# Mutating a minibinder against a cyanobacterial YlxR protein

The target is a YlxR domain-containing protein from Cyanophyceae.

Target sequence: MTPPRQRTTQKHKMPPGTRRCLSCRTLAPREQFWRVVRLFPSHQVVLDQGMGRSAYLCPRRECLQQAQQKNRLGKVLKTPIPPEIYATLWARITIPDPVPDTHLPNAQSDPQYRESGGHG

Starting binder: QSMEEYAEIAKALYEEIDEKLRDPNLSPEEREFFREARKKLRLFVGYYEAAGGSAEEMRKILGMSKKEFREFMRKFVNLLKKTKKELAQ

None of these binders has been made or tested; all structures and binding effects are predictions.

## Binder helix 2 and the target's helices

Round 1 applies K39R/R42I to the starting binder, the first template, and the pair is predicted to be deleterious. Binder Lys39 has no steady contact, but Arg42 packs against target Ala91 and Ile95 and hydrogen-bonds to the Ile95 backbone. The variant cannot be placed reliably on the target. Isoleucine lacks arginine's reach and polar tip, a plausible cause, though the two mutations are not separated.

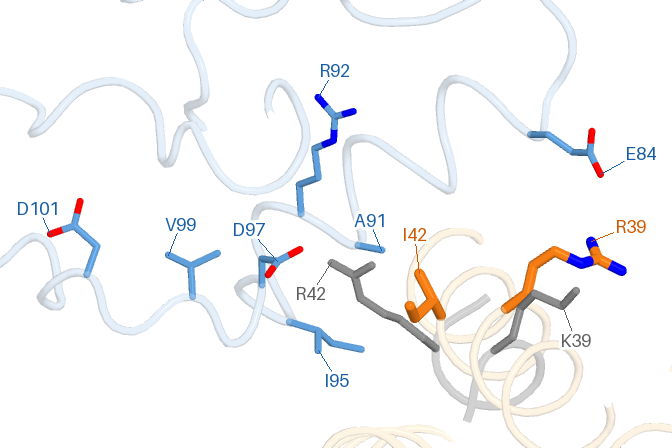
K39R/R42I near target Ala91, Ile95 and Asp97, with old side chains gray, new ones orange and target residues blue. These views use one predicted model apiece and draw its polar contacts as dashes; some don't hold up in repeat predictions, and the text doesn't count them.

Round 2, A50V, is expected to reduce affinity sharply. Binder Ala50, in helix 2, rests on target Trp90 while its backbone hydrogen-bonds to Gln68. With valine, no dependable binding mode emerges. Valine branches right beside the backbone, which suits helices poorly and may crowd this close approach.

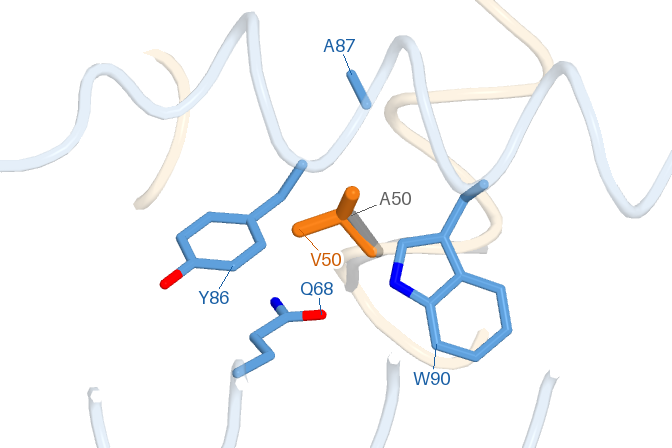
A50V laid onto the template's pose, with target Gln68, Tyr86, Ala87 and Trp90.

In round 3, E49I underperforms in silico. Binder Glu49 forms a salt bridge with target Arg61 and lies against Trp90 and Thr94. The isoleucine variant's placement is uncertain. This short, branched side chain gives up the charge pair, perhaps without offering a surface that fits Trp90 in exchange.

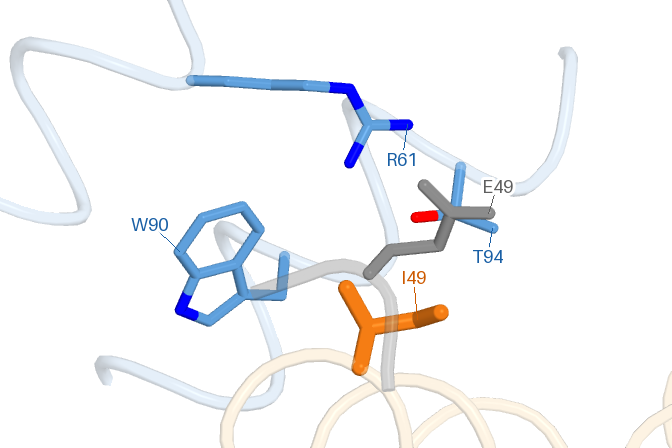
E49I with target Arg61, Trp90 and Thr94.

Round 4 tries E49K, which is predicted to be strongly deleterious. Again the model settles on no clear complex. Lysine would put a positive charge where glutamate pairs with target Arg61, and repulsion may explain why it fares worse than isoleucine. The starting binder remains the template.

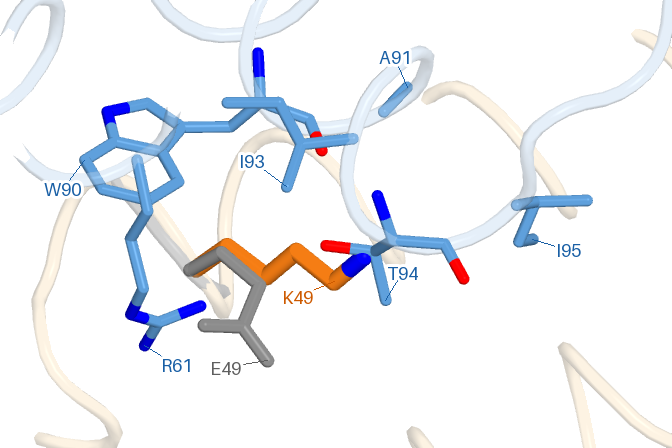
E49K laid onto the template's pose, near target Arg61, Trp90 and Thr94.

Y47H, in round 5, is expected to enhance affinity greatly. Binder Tyr47 covers target Pro83, Glu84 and Ala87; the smaller histidine keeps Pro83 and Ala87. Most changes occur in helix 1, where binder Tyr14 gains a hydrogen bond to the target's Pro96 backbone and packing on Pro98. Binder Asp18 now touches target Val99 and escapes the like charge of Asp97, while binder Arg42 loses its bond to the Ile95 backbone. The benefit may come from better seating along this target loop, as histidine's own contacts do not explain it. Y47H enters the template.

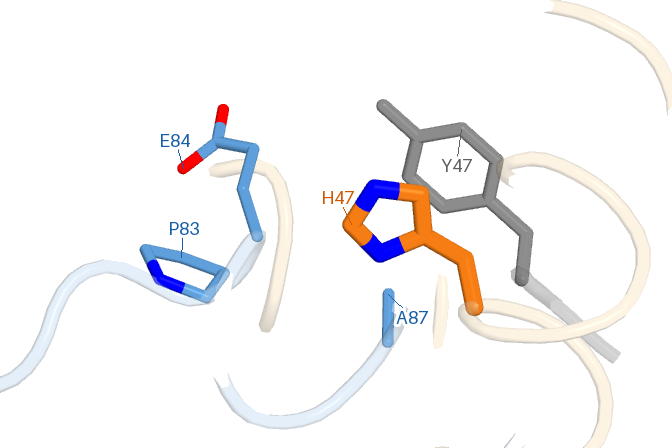
Y47H with target Pro83, Glu84 and Ala87.

## Around target Trp90

Round 6 combines P24K/R35K/V45L/A50M and underperforms badly in silico. In the template, the binder's loop residue Pro24 only grazes target His103, whereas Arg35 pairs with target Asp101 and touches Leu104. Binder Val45 packs against target Thr94 and Ile95, and Ala50 against Trp90. The variant has no trustworthy pose, and with several contact sites altered together, no single mutation can be blamed.

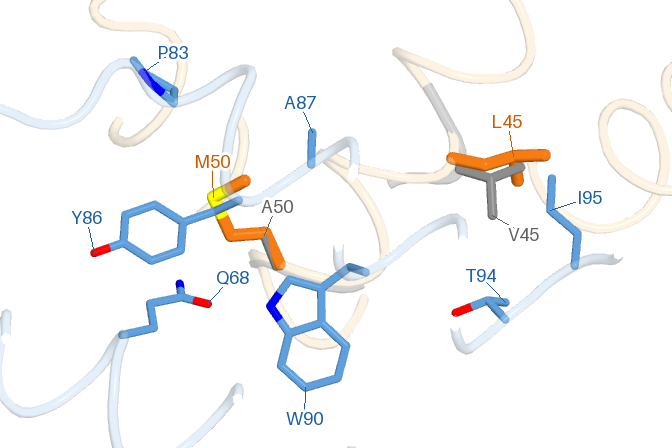
V45L/A50M laid onto the template's pose, with target Gln68, Trp90, Thr94 and Ile95.

Round 7 introduces E49Y, and it is predicted to be beneficial. Tyrosine keeps the contacts with target Trp90 and Thr94 but gives up the Arg61 salt bridge, and binder Val45 loses touch with Thr94. The charge pair is therefore dispensable in the model. A broad aromatic ring probably covers Trp90 well enough to compensate, which isoleucine and lysine apparently cannot. Tyr49 is carried forward.

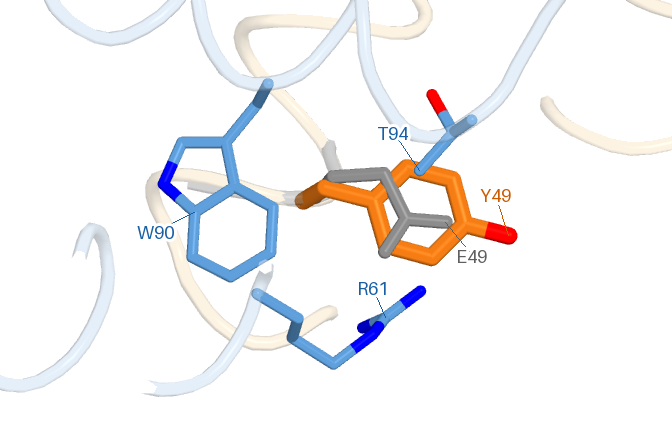
E49Y with target Arg61, Trp90 and Thr94.

For round 8, K11F/R35L/R38I/H47R is expected to reduce affinity severely. Binder Lys11 packs on target Ile95, and His47 here touches Pro83, Glu84 and Ala87. Binder Arg35 pairs with target Asp101, while Arg38 lies on Pro98 and hydrogen-bonds to the Val99 backbone. The variant's position on the target is unresolved. Leucine and isoleucine cannot make either arginine's polar interaction, a possible cause that is not isolated here.

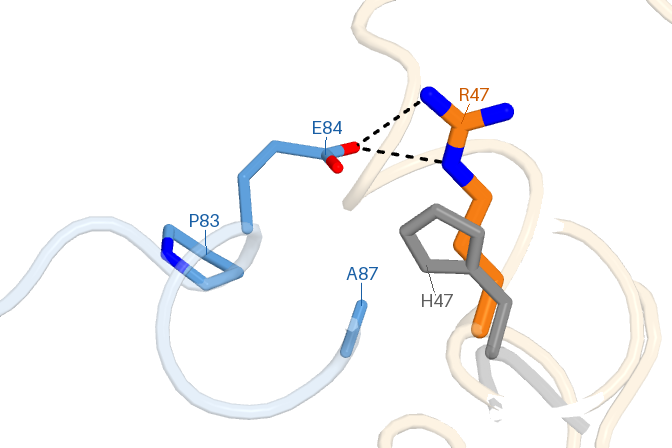
H47R with target Pro83, Glu84 and Ala87.

A50M alone, in round 9, is predicted to be deleterious. Methionine keeps the backbone bond to target Gln68 and extends the packing from Trp90 to Pro83, Tyr86 and Ala87. Binder Arg42 regains its bond to the target's Ile95 backbone and Leu43 meets Ala87, but His47 loses Pro83. The unbranched side chain seems easier to accommodate than valine, yet may compete with histidine for Pro83. The added contacts bring no predicted gain, and the template keeps Ala50.

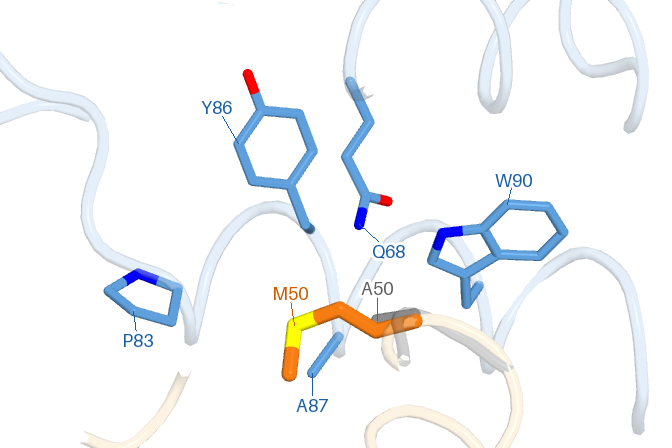
A50M with target Gln68, Pro83, Tyr86, Ala87 and Trp90.

## Target Pro96, Glu84 and the periphery

Round 10 makes E15R in helix 1, and the variant underperforms in silico. Binder Glu15 only brushes target Pro96, and arginine finds no lasting partner. The binder shifts, losing the Tyr14 bond to the target's Pro96 backbone, the Arg35 salt bridge to Asp101 and the Arg38 packing on Pro98. Reversing a charge at the rim seems to unsettle the hold on the whole loop.

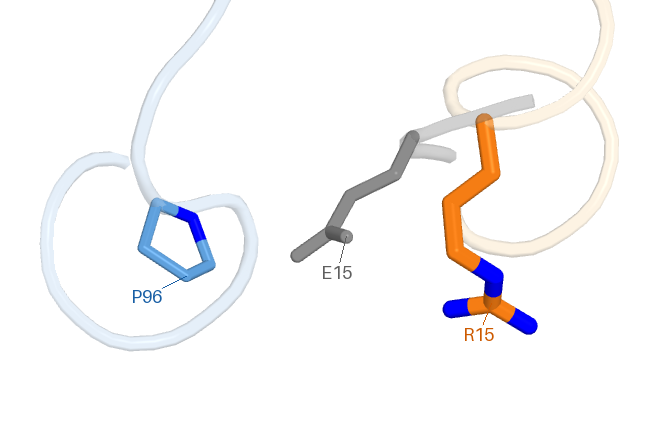
E15R with target Pro96.

In round 11, E36K/L43R/H47Y/A50M outperforms the template in silico. Binder position 36 stays clear of the target with either residue. Binder Leu43 had only skimmed target Ala87 and Thr88, whereas Arg43 packs against Glu84 and forms a salt bridge with it. The restored Tyr47 covers target Pro83, Glu84 and Ala87 as histidine did, adding hydrogen bonds to the Glu84 side chain and backbone. Binder Met50 again spreads from target Trp90 to Pro83, Tyr86 and Ala87.

Tyr47 and Met50 each fared worse than their alternatives in earlier single comparisons, so their value may depend on their neighbors. Fuller engagement of target Glu84 is a plausible explanation, but the credit belongs to the set, which passes whole into the template.

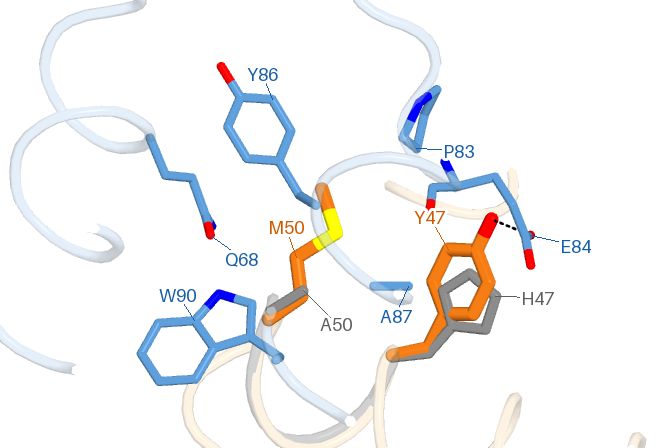
H47Y/A50M with target Pro83, Glu84, Tyr86, Ala87 and Trp90.

Round 12, R74K, is predicted to be neutral. Neither side chain at this position in binder helix 4 holds a contact with the target, and the positive charge is preserved. The template retains Arg74.

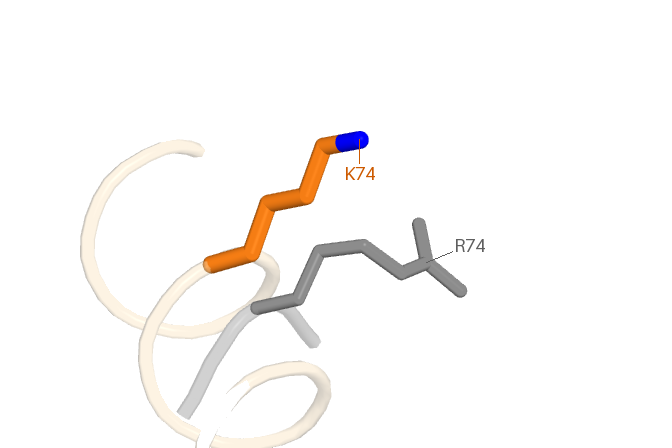
R74K, with no target residue close enough to draw.

With I61T in round 13, affinity is expected to fall steeply. Binder Ile61, in helix 3, packs on target Pro83. Threonine does too, and binder Tyr14 even gains packing on target Pro96, so the contacts do not explain the drop. A smaller, polar side chain may suit the proline ring less well or weaken the binder's own helix packing. Ile61 stays.

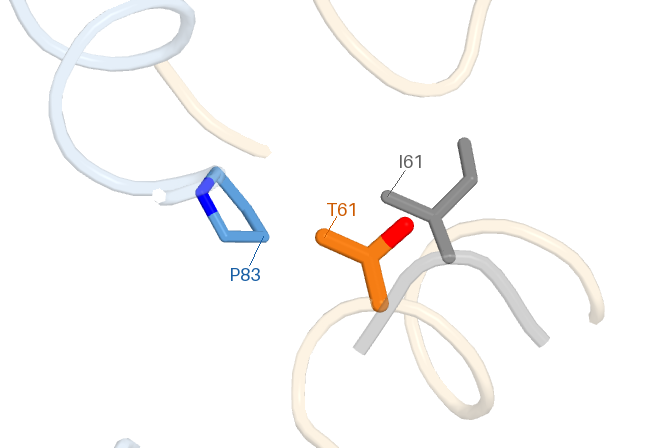
I61T with target Pro83.

## The target's Ile95–Val99 loop and its surroundings

Round 14 pairs D18N/K39S and is expected to enhance affinity. Binder Asp18 already packs on target Pro98 and Val99 and hydrogen-bonds to the Val99 backbone. Asparagine keeps these and adds a bond to the Asp97 backbone. Binder Ser39 just brushes target Gln112, where lysine had no steady partner. Binder Tyr14 trades packing on target Pro98 for Pro96, Glu15 settles against Pro96, and Arg42 reaches Pro98.

An uncharged amide that both donates and accepts hydrogen bonds should suit exposed backbone beside an acidic residue. D18N is thus the likelier contributor, though it is not tried alone. Both mutations join the template.

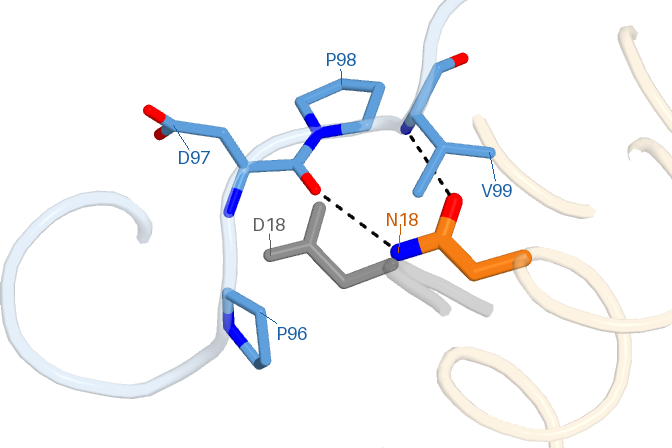
D18N with target Pro96, Asp97, Pro98 and Val99.

Y14M/G46L, in round 15, is predicted to be highly deleterious. Binder Tyr14 packs on target Ile95 and Pro96 and hydrogen-bonds to the Pro96 backbone, while Gly46 lightly touches Ala87, Trp90 and Ala91. No convincing complex is found for the variant. Methionine lacks tyrosine's ring and hydroxyl, and leucine may need room that the facing helices do not leave; either could be responsible.

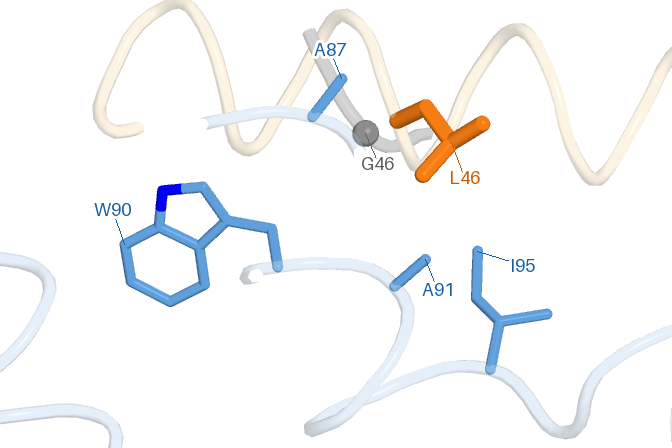
G46L with target Ala87, Trp90, Ala91 and Ile95.

Round 16 makes L26Q, which performs about the same as the template in silico. Neither residue at this binder loop position engages the target. Binder Val45 loses its contact with target Thr94, with no evident consequence, and the mutation is not adopted.

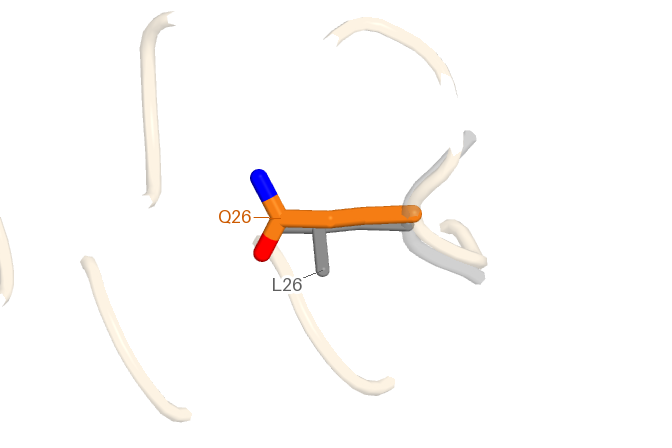
L26Q, with no target residue near enough to be shown.

## The complex as a whole

The best design is the round 14 template, which far outperforms the starting binder in silico and has a confidently modelled interface. It carries D18N/E36K/K39S/L43R/E49Y/A50M, with position 47 back at its original tyrosine.

Final binder: QSMEEYAEIAKALYEEINEKLRDPNLSPEEREFFRKARSKLRRFVGYYYMAGGSAEEMRKILGMSKKEFREFMRKFVNLLKKTKKELAQ

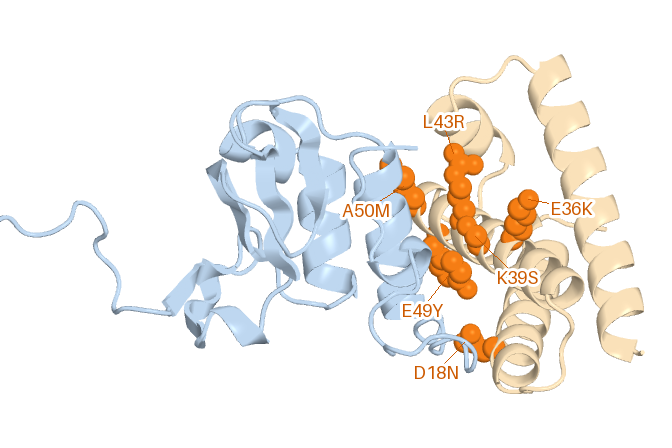
The final complex, with the target pale blue, the binder pale orange and side chains that differ from the start as orange spheres.

## What this target wants from a binder

On the target's helices, the predictions favor broad packing surfaces edged with polar partners. Binder position 49 does best with an aromatic ring over target Trp90 and Thr94. Binder Arg43 and Tyr47 engage target Glu84, and Met50 covers Pro83, Tyr86, Ala87 and Trp90 while its backbone bonds to Gln68. These three are favored as a group; in the earlier settings with Leu43, histidine is preferred at 47 and alanine at 50.

Along the target's loop, the predicted interface combines nonpolar packing with hydrogen bonds to exposed backbone. Binder Lys11, Tyr14, Arg42 and Val45 surround target Ile95. Binder Tyr14 and Arg42 bond to the target backbone at Pro96, Asn18 at Asp97 and Val99, and Arg38 at Val99. Positive side chains answer the loop's acids, with binder Arg42 pairing with target Asp97, and Arg31 and Arg35 with Asp101.

The predictions disfavor isoleucine or lysine at binder position 49, valine at 50, threonine at 61 and arginine at 15. Making the loop-binding arginines nonpolar, replacing Tyr14 or enlarging Gly46 also looks risky, although that evidence comes only from combined mutations. Binder positions 26 and 74 tolerate the substitutions tried, with no predicted gain.